# A minibinder for a 2OG-Fe(II) oxygenase, mutation by mutation

Our target is a 2OG-Fe(II) oxygenase from Pseudomonadota.

Here is the target sequence: MTNLGPLGWVSDKGRGYRYQPTHPVTGAPWPAIPAMLLDAWRDIGGYDLPPEACLLNWYEPGAKMGLHQDRDEQDLAAPVVSVSLGDSATFRIGGTARSDPTRSFRLASGDAMALTRDSRLAFHGVDRILAGTSDLLPRGGRINLTLRRVSAR

And here is the starting minibinder: DDEEDDVNAALAKDAGNPHVQRFRAIHRRFRRARRRGDQDAVRRALREAFQVLREVRGNEALYDRVFEVMRKLMIAAIESGLLFFVLALIGEFR

Predicted complex (target, then binder):
Amino acid sequence: MTNLGPLGWVSDKGRGYRYQPTHPVTGAPWPAIPAMLLDAWRDIGGYDLPPEACLLNWYEPGAKMGLHQDRDEQDLAAPVVSVSLGDSATFRIGGTARSDPTRSFRLASGDAMALTRDSRLAFHGVDRILAGTSDLLPRGGRINLTLRRVSAR
Amino acid sequence: DDEEDDVNAALAKDAGNPHVQRFRAIHRRFRRARRRGDQDAVRRALREAFQVLREVRGNEALYDRVFEVMRKLMIAAIESGLLFFVLALIGEFR
Repeated sequence: MTNLGPLGWVSDKGRGYRYQPTHPVTGAPWPAIPAMLLDAWRDIGGYDLPPEACLLNWYEPGAKMGLHQDRDEQDLAAPVVSVSLGDSATFRIGGTARSDPTRSFRLASGDAMALTRDSRLAFHGVDRILAGTSDLLPRGGRINLTLRRVSAR
Repeated sequence: DDEEDDVNAALAKDAGNPHVQRFRAIHRRFRRARRRGDQDAVRRALREAFQVLREVRGNEALYDRVFEVMRKLMIAAIESGLLFFVLALIGEFR
């Protein structure tokens, strides 16, 4: 995992999880969010302020993510925009209650999606990564780039 | 430093292997280049690291161990602003 943008999501044993502007080991600022990702935010985010964070996760084949909500940001009117690279994933999304019915769809390499407005607090996850559906990553797996706005409006 | 110690521990079983010795030297150059902000040197070291990964491809256990360290180098290069360079190298590696 790593970060791009003005703020990065970090953790350590002593301080837990937080957004901060610099790498906790090197002290360096995070690299800029590439223009192509800023374009995705603008095109599908439905929000008038730019993102402040981009979390990069590199998942191995067979990884999955249980249903959860993204609630760590101060302004929940701002979207969460996800860009997928590598193997396809079966994405699952429900409602705002954990017991709500869910549905699934595939996110392939190059796909972008957004959690906005009514879906912003939907429980969601990844049921599985579909091994062998992309030759982008040498050992398979998936890179996910998640754009967020952290600060209150 | 802790990053060099982590790499040495990850490759300890293979410390006598010439490819591993070369990979560790490349990793040290990569780290120095990153600290200096020398992006050309970072790119060169990353290319050389991929070459070692190619050369160990026939040894499955060693390849897996070197690849796990290589993934850390790729993350560090991304943190230096080289996301699309890393993706291009991955595409060429095939």

Believable as they may look, the structures and binding effects that follow are all computed, and none has been measured.

## Helix 4, facing the target's Thr2, Trp58 and Arg139

Consider Glu79→Asn. In helix 4 of the binder, the glutamate rests against the target's Thr2 and hydrogen-bonds to it. Relative to the starting design, predicted affinity is lowered. The mutant has no reliable placement on the target, so we can only infer that a shorter, uncharged side chain serves Thr2 less well. We keep the glutamate.

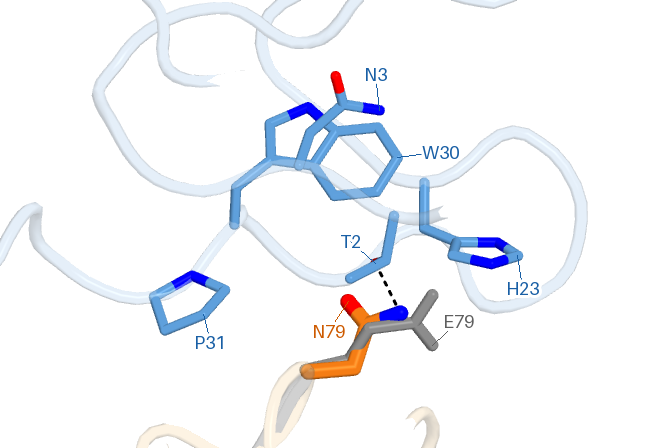
Glu79→Asn, with the old side chain in gray, the new one in orange, and target residues including Thr2, His23 and Trp30 in blue. Throughout, dashed lines are the polar contacts of just the one model drawn; the text goes by what most predictions agree on, which may be fewer bonds.

On the same helix we try Tyr63→Phe, where the tyrosine lies against the target's Arg139. After this mutation, the binder is predicted to hold on more tightly than the starting design does. Phenylalanine still meets Arg139, so perhaps the ring does the useful work and the hydroxyl is merely costly to take out of water. This mutant becomes the current lead.

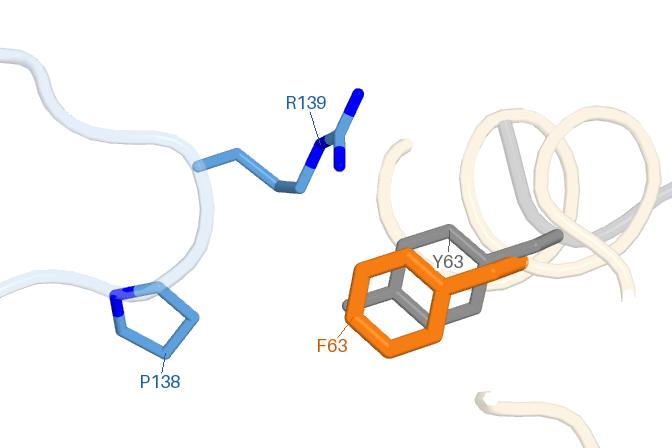
Tyr63→Phe beside the target's Pro138 and Arg139.

Glu79→Tyr puts an aromatic ring in place of the binder's hydrogen-bond partner for target Thr2. The computed call is much worse than the current lead. No trustworthy complex emerges. Tyrosine can form hydrogen bonds, but its bulk and lack of charge probably make it a poor substitute here, and we leave it behind.

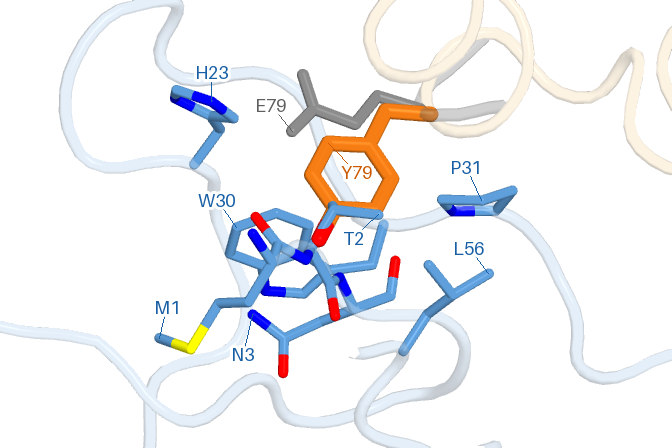
Glu79→Tyr laid onto the earlier design's pose, near the target's Thr2, His23, Trp30 and Leu56.

Now take Arg71→Lys. This binder arginine leans on the target's Trp58 and Glu60, forming a salt bridge with the latter. The predicted verdict is a gain. Lysine keeps the salt bridge and the tryptophan contact but no longer presses against Glu60. A slimmer cation may fit more comfortably, though the contacts don't settle the matter. Lys71 joins the current lead.

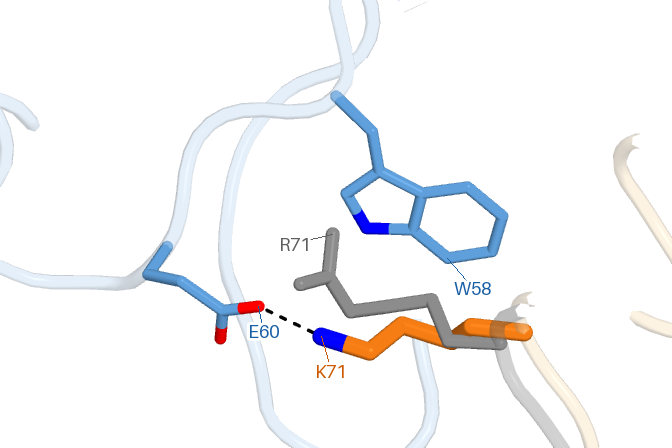
Arg71→Lys with the target's Trp58 and Glu60.

Glu79→Asp shortens by one carbon the binder side chain that both touches and hydrogen-bonds to target Thr2. The modelled outlook for binding is negative. Aspartate still makes the hydrogen bond, but the packing against Thr2 is gone. Since the charge is unchanged, glutamate's reach seems to matter in its own right. Glu79 stays.

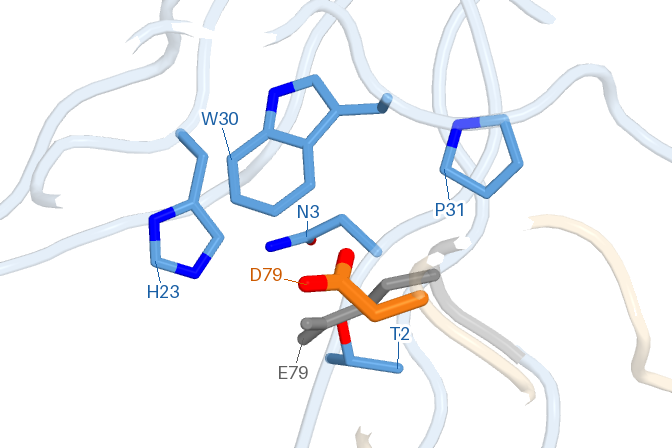
Glu79→Asp among the target's Thr2, Asn3, His23, Trp30 and Pro31.

Next is a pair, Glu60→Trp + Glu79→Phe. This Glu60 is the binder's own, and it only grazes the target's Arg139, while Glu79 has its hold on target Thr2. Together, the changes sharply decrease predicted affinity, and the binder's position becomes uncertain. Phe79 cannot make the side-chain hydrogen bond, and the tyrosine result makes it a suspect, but we cannot separate its effect from that of Trp60. Neither is kept.

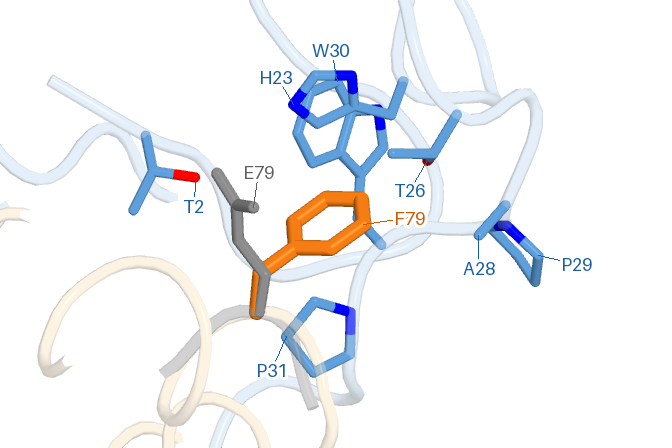
Glu79→Phe from the double mutant, overlaid on the earlier design's pose near the target's Thr2, His23 and Trp30.

## The target's loop from Asp135 to Arg139

Consider Phe67→Tyr, at a helix 4 position where the binder's ring sits against the target's Pro138 and Arg139. Relative to the current lead, predicted affinity is raised a great deal. Tyrosine touches the same residues, so the contacts don't explain the size of the gain. Its hydroxyl may suit a partly polar environment. Notice that position 63 favors the opposite swap, even though both rings meet the same arginine. We carry Tyr67 forward.

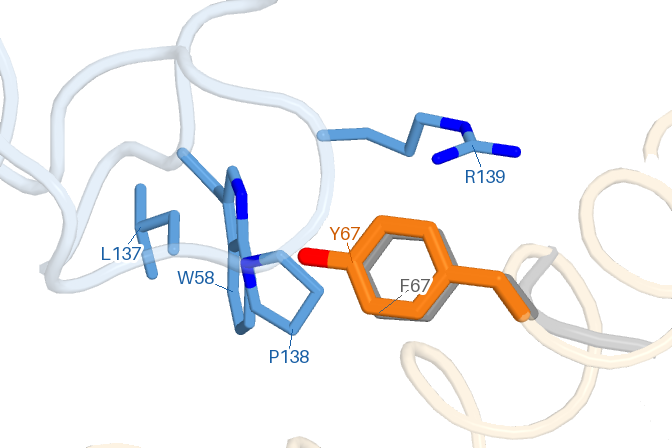
Phe67→Tyr with the target's Trp58, Leu137, Pro138 and Arg139.

Over on the binder's helix 5, we try Ile90→Lys. The isoleucine nestles against the target's Leu136 and Leu137. After this mutation, the binder is expected to hold on far more loosely than the current lead does. There is no dependable bound structure to inspect, but the likely trouble is a charge placed against leucines, which offer nothing to replace the water it loses. We set this mutant aside.

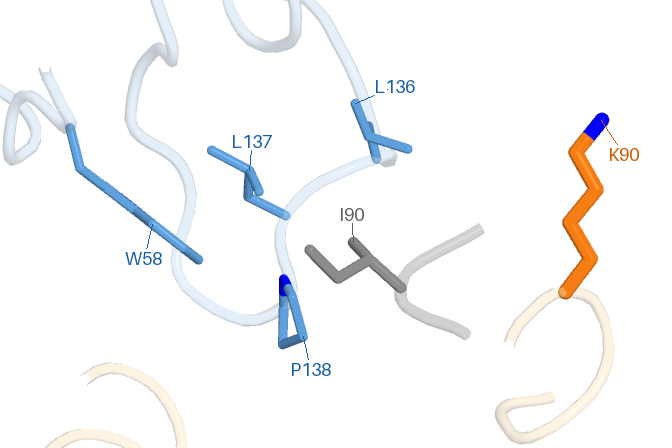
Ile90→Lys superimposed on the earlier design's pose, with the target's Trp58, Leu136, Leu137 and Pro138.

Glu79→Met + Arg94→Glu alters two polar sites on the binder. Glu79 hydrogen-bonds to target Thr2, while Arg94, at the end of the chain, lies against the target's Asp135 and hydrogen-bonds to the backbone of its Pro138. The computed call is much worse, with no convincing arrangement of the two proteins. Methionine would give up the bond to Thr2, and Glu94 might repel Asp135. Either or both could be responsible, and the current lead stands.

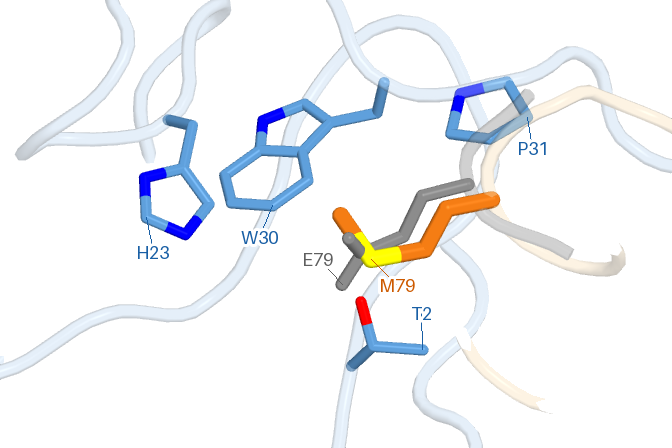
Glu79→Met from the double mutant, near the target's Thr2, His23, Trp30 and Pro31.

Now we change neighbors in helix 5, with Ile90→Leu + Gly91→Lys. The isoleucine contacts the target's Leu136 and Leu137, and the glycine just brushes Leu136. The predicted verdict is a gain. Leu90 settles against target Leu137 and Pro138, while Lys91 remains at the fringe of Leu136. Elsewhere, binder Ile75 picks up target Trp58, and binder Arg94 forms a salt bridge with target Asp135. A differently shaped hydrophobe may seat the helices better, although neither mutation can take the credit alone. Both enter the current lead.

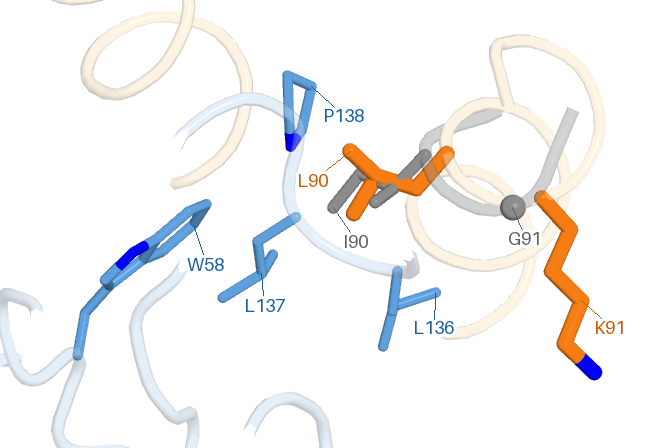
Ile90→Leu + Gly91→Lys with the target's Trp58, Leu136, Leu137 and Pro138.

## Around the target's Trp58, Pro34 and the loop's edge

Ile75→Leu moves the branch point of a binder side chain in helix 4 that touches the target's Thr2 and Trp58. The modelled outlook for binding is neutral. Leucine keeps Trp58 and lets go of Thr2, which suggests that this particular contact with Thr2 adds little. We stay with isoleucine.

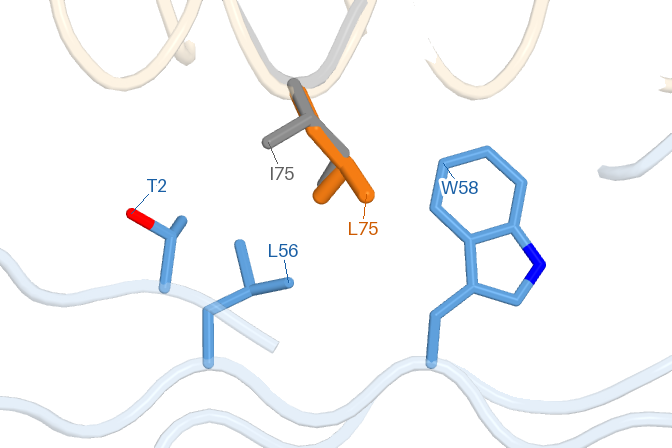
Ile75→Leu beside the target's Thr2, Leu56 and Trp58.

Lys91→Glu reverses the charge of a binder residue that hardly reaches the target's Leu136. The change leaves predicted affinity essentially unaltered. Glutamate makes the same glancing contact, so this position probably faces mostly water. That hints that Leu90 matters more in the earlier pair, though we have not seen it with Gly91. Lys91 remains.

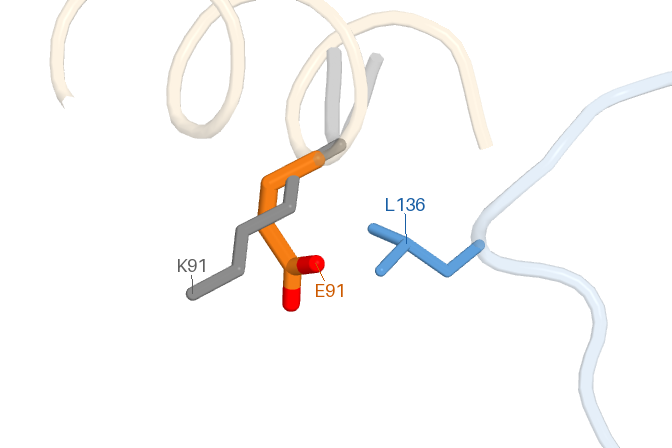
Lys91→Glu next to the target's Leu136.

Consider Phe84→Leu, in helix 5, where the binder's ring covers the target's Pro34 and Met36. Relative to the current lead, predicted affinity is neither clearly raised nor lowered. Leucine retains Pro34 but loses Met36, so a smaller hydrophobe appears to be enough. The current lead keeps its phenylalanine.

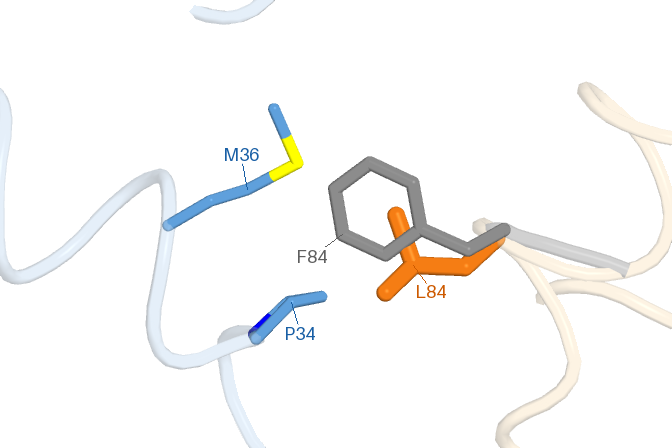
Phe84→Leu with the target's Pro34 and Met36.

Lys71→Arg + Phe84→Leu combines that mutation with a reversal. Binder Lys71 touches target Trp58 and pairs with target Glu60, while Phe84 spans target Pro34 and Met36. After both mutations, the binder is predicted to hold on about as tightly as the current lead does. Arginine makes the same contacts as lysine, and Leu84 again reaches only Pro34. Lysine's earlier advantage does not show here, so it may depend on the surrounding sequence. We adopt neither mutation.

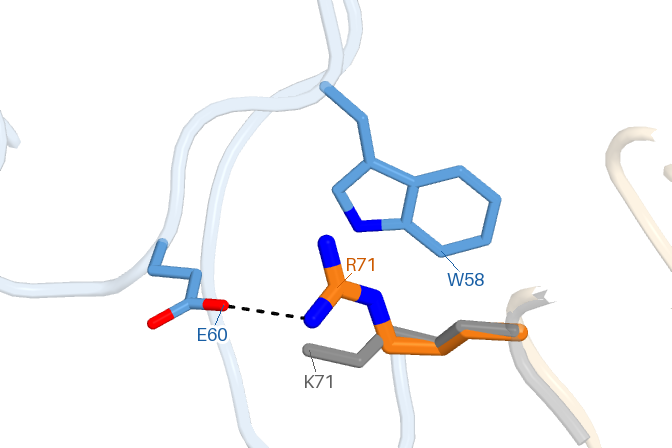
Lys71→Arg from the double mutant, with the target's Trp58 and Glu60.

Ile75→Val trims a carbon from the binder side chain lying against target Thr2 and Trp58. The computed call is no real difference. Valine keeps both partners, although binder Leu83 loses touch with target Leu4. Position 75 seems to accept aliphatic side chains of several shapes, and Ile75 stays in place.

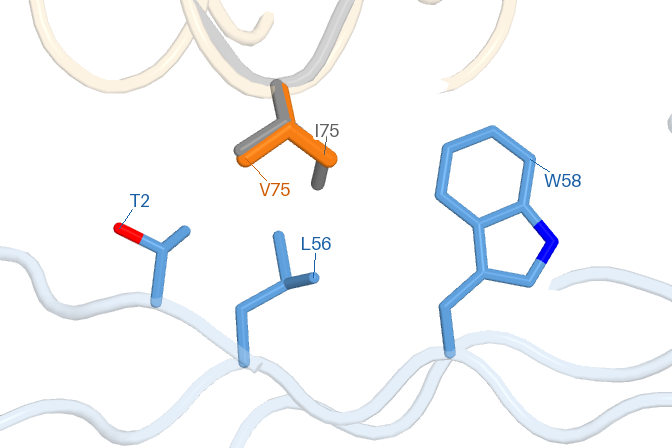
Ile75→Val near the target's Thr2, Leu56 and Trp58.

At the binder's tail, Arg94→Lys replaces a residue that rests on the target's Asp135 and forms a salt bridge with it. The predicted verdict is neutral. Yet lysine makes no lasting contact with the target at all. A salt bridge at a mobile chain end may be worth little, because water competes for both charges. We retain Arg94.

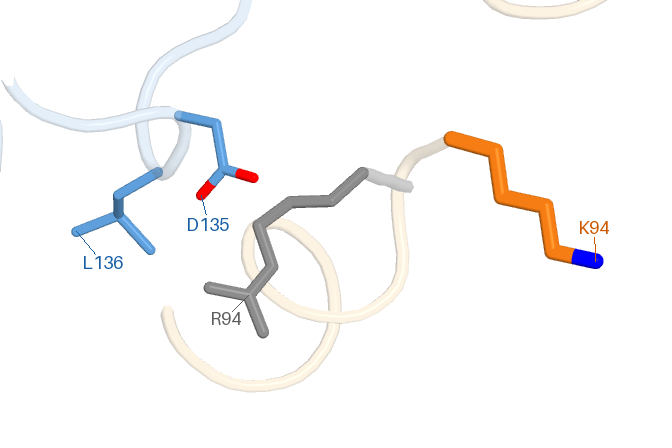
Arg94→Lys with the target's Asp135 and Leu136.

Now take Glu68→Arg + Phe84→Leu. Binder Glu68, in helix 4, sits near another negative charge, the target's Glu60, and Phe84 lies over target Pro34 and Met36. The modelled outlook for binding is neutral. Arg68 finds no stable partner, and Leu84 holds only Pro34. Since Leu84 alone is also predicted to be neutral, the apparent repulsion probably costs little. The current lead is unchanged.

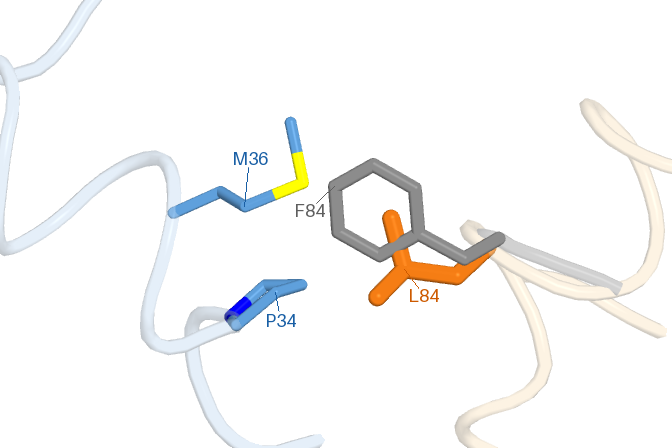
Phe84→Leu from the double mutant, beside the target's Pro34 and Met36.

Phe84→Pro exchanges the binder's aromatic contact with target Pro34 and Met36 for a small ring that constrains the backbone. This change does not appreciably alter predicted affinity. Pro84 still meets target Pro34, and binder Leu83 now touches it too, perhaps making up for the loss of Met36. Proline often disrupts helices, but it may be tolerated this near the start of helix 5. We keep Phe84.

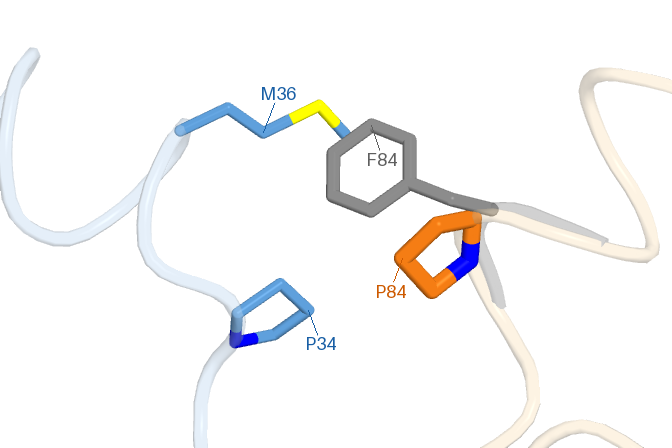
Phe84→Pro with the target's Pro34 and Met36.

## The interface as a whole

The best design overall carries Tyr63→Phe + Phe67→Tyr + Arg71→Lys + Ile90→Leu + Gly91→Lys. Its predicted binding ranks far above that of the starting design, and its interface is modelled with confidence.

Here is its sequence: DDEEDDVNAALAKDAGNPHVQRFRAIHRRFRRARRRGDQDAVRRALREAFQVLREVRGNEALFDRVYEVMKKLMIAAIESGLLFFVLALLKEFR

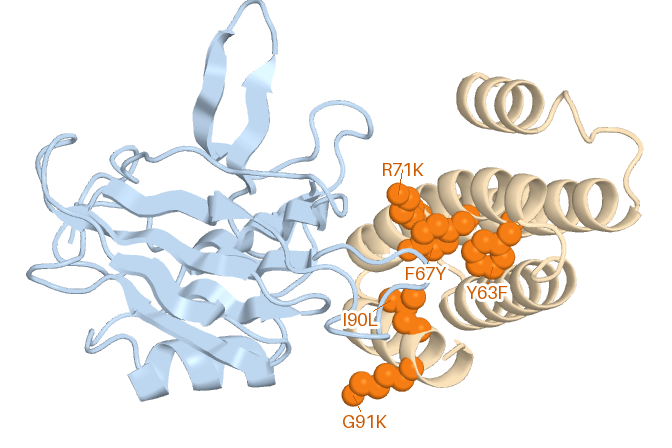
The whole final complex, with the target in pale blue, the binder in pale orange, and side chains that differ from the start as orange spheres.

So what does this target want from a binder? Against its Pro138 and Arg139, the predictions favor aromatic rings: phenylalanine at binder position 63 and, especially, tyrosine at 67. At position 79 they favor glutamate, which can both hydrogen-bond to target Thr2 and lie against it. Position 90 should be hydrophobic to meet target Leu137 and Pro138, with leucine ranking best in the company of Lys91. At 71, a positive side chain links target Trp58 and Glu60, and lysine has the edge in one setting.

The binder's Met74, Ile78, Leu83, Leu87 and Phe93 supply further nonpolar contacts, and its Asp64 pairs with target Arg139, but no mutant tests their importance. Binder positions 68, 75, 84, 91 and 94 each tolerate at least one substitution, sometimes even when a contact disappears.

What the predictions disfavor is lysine at position 90, and a shorter or aromatic replacement for Glu79. Both double mutants that remove that glutamate also rank far lower, so it is the residue they most consistently advise us to leave alone.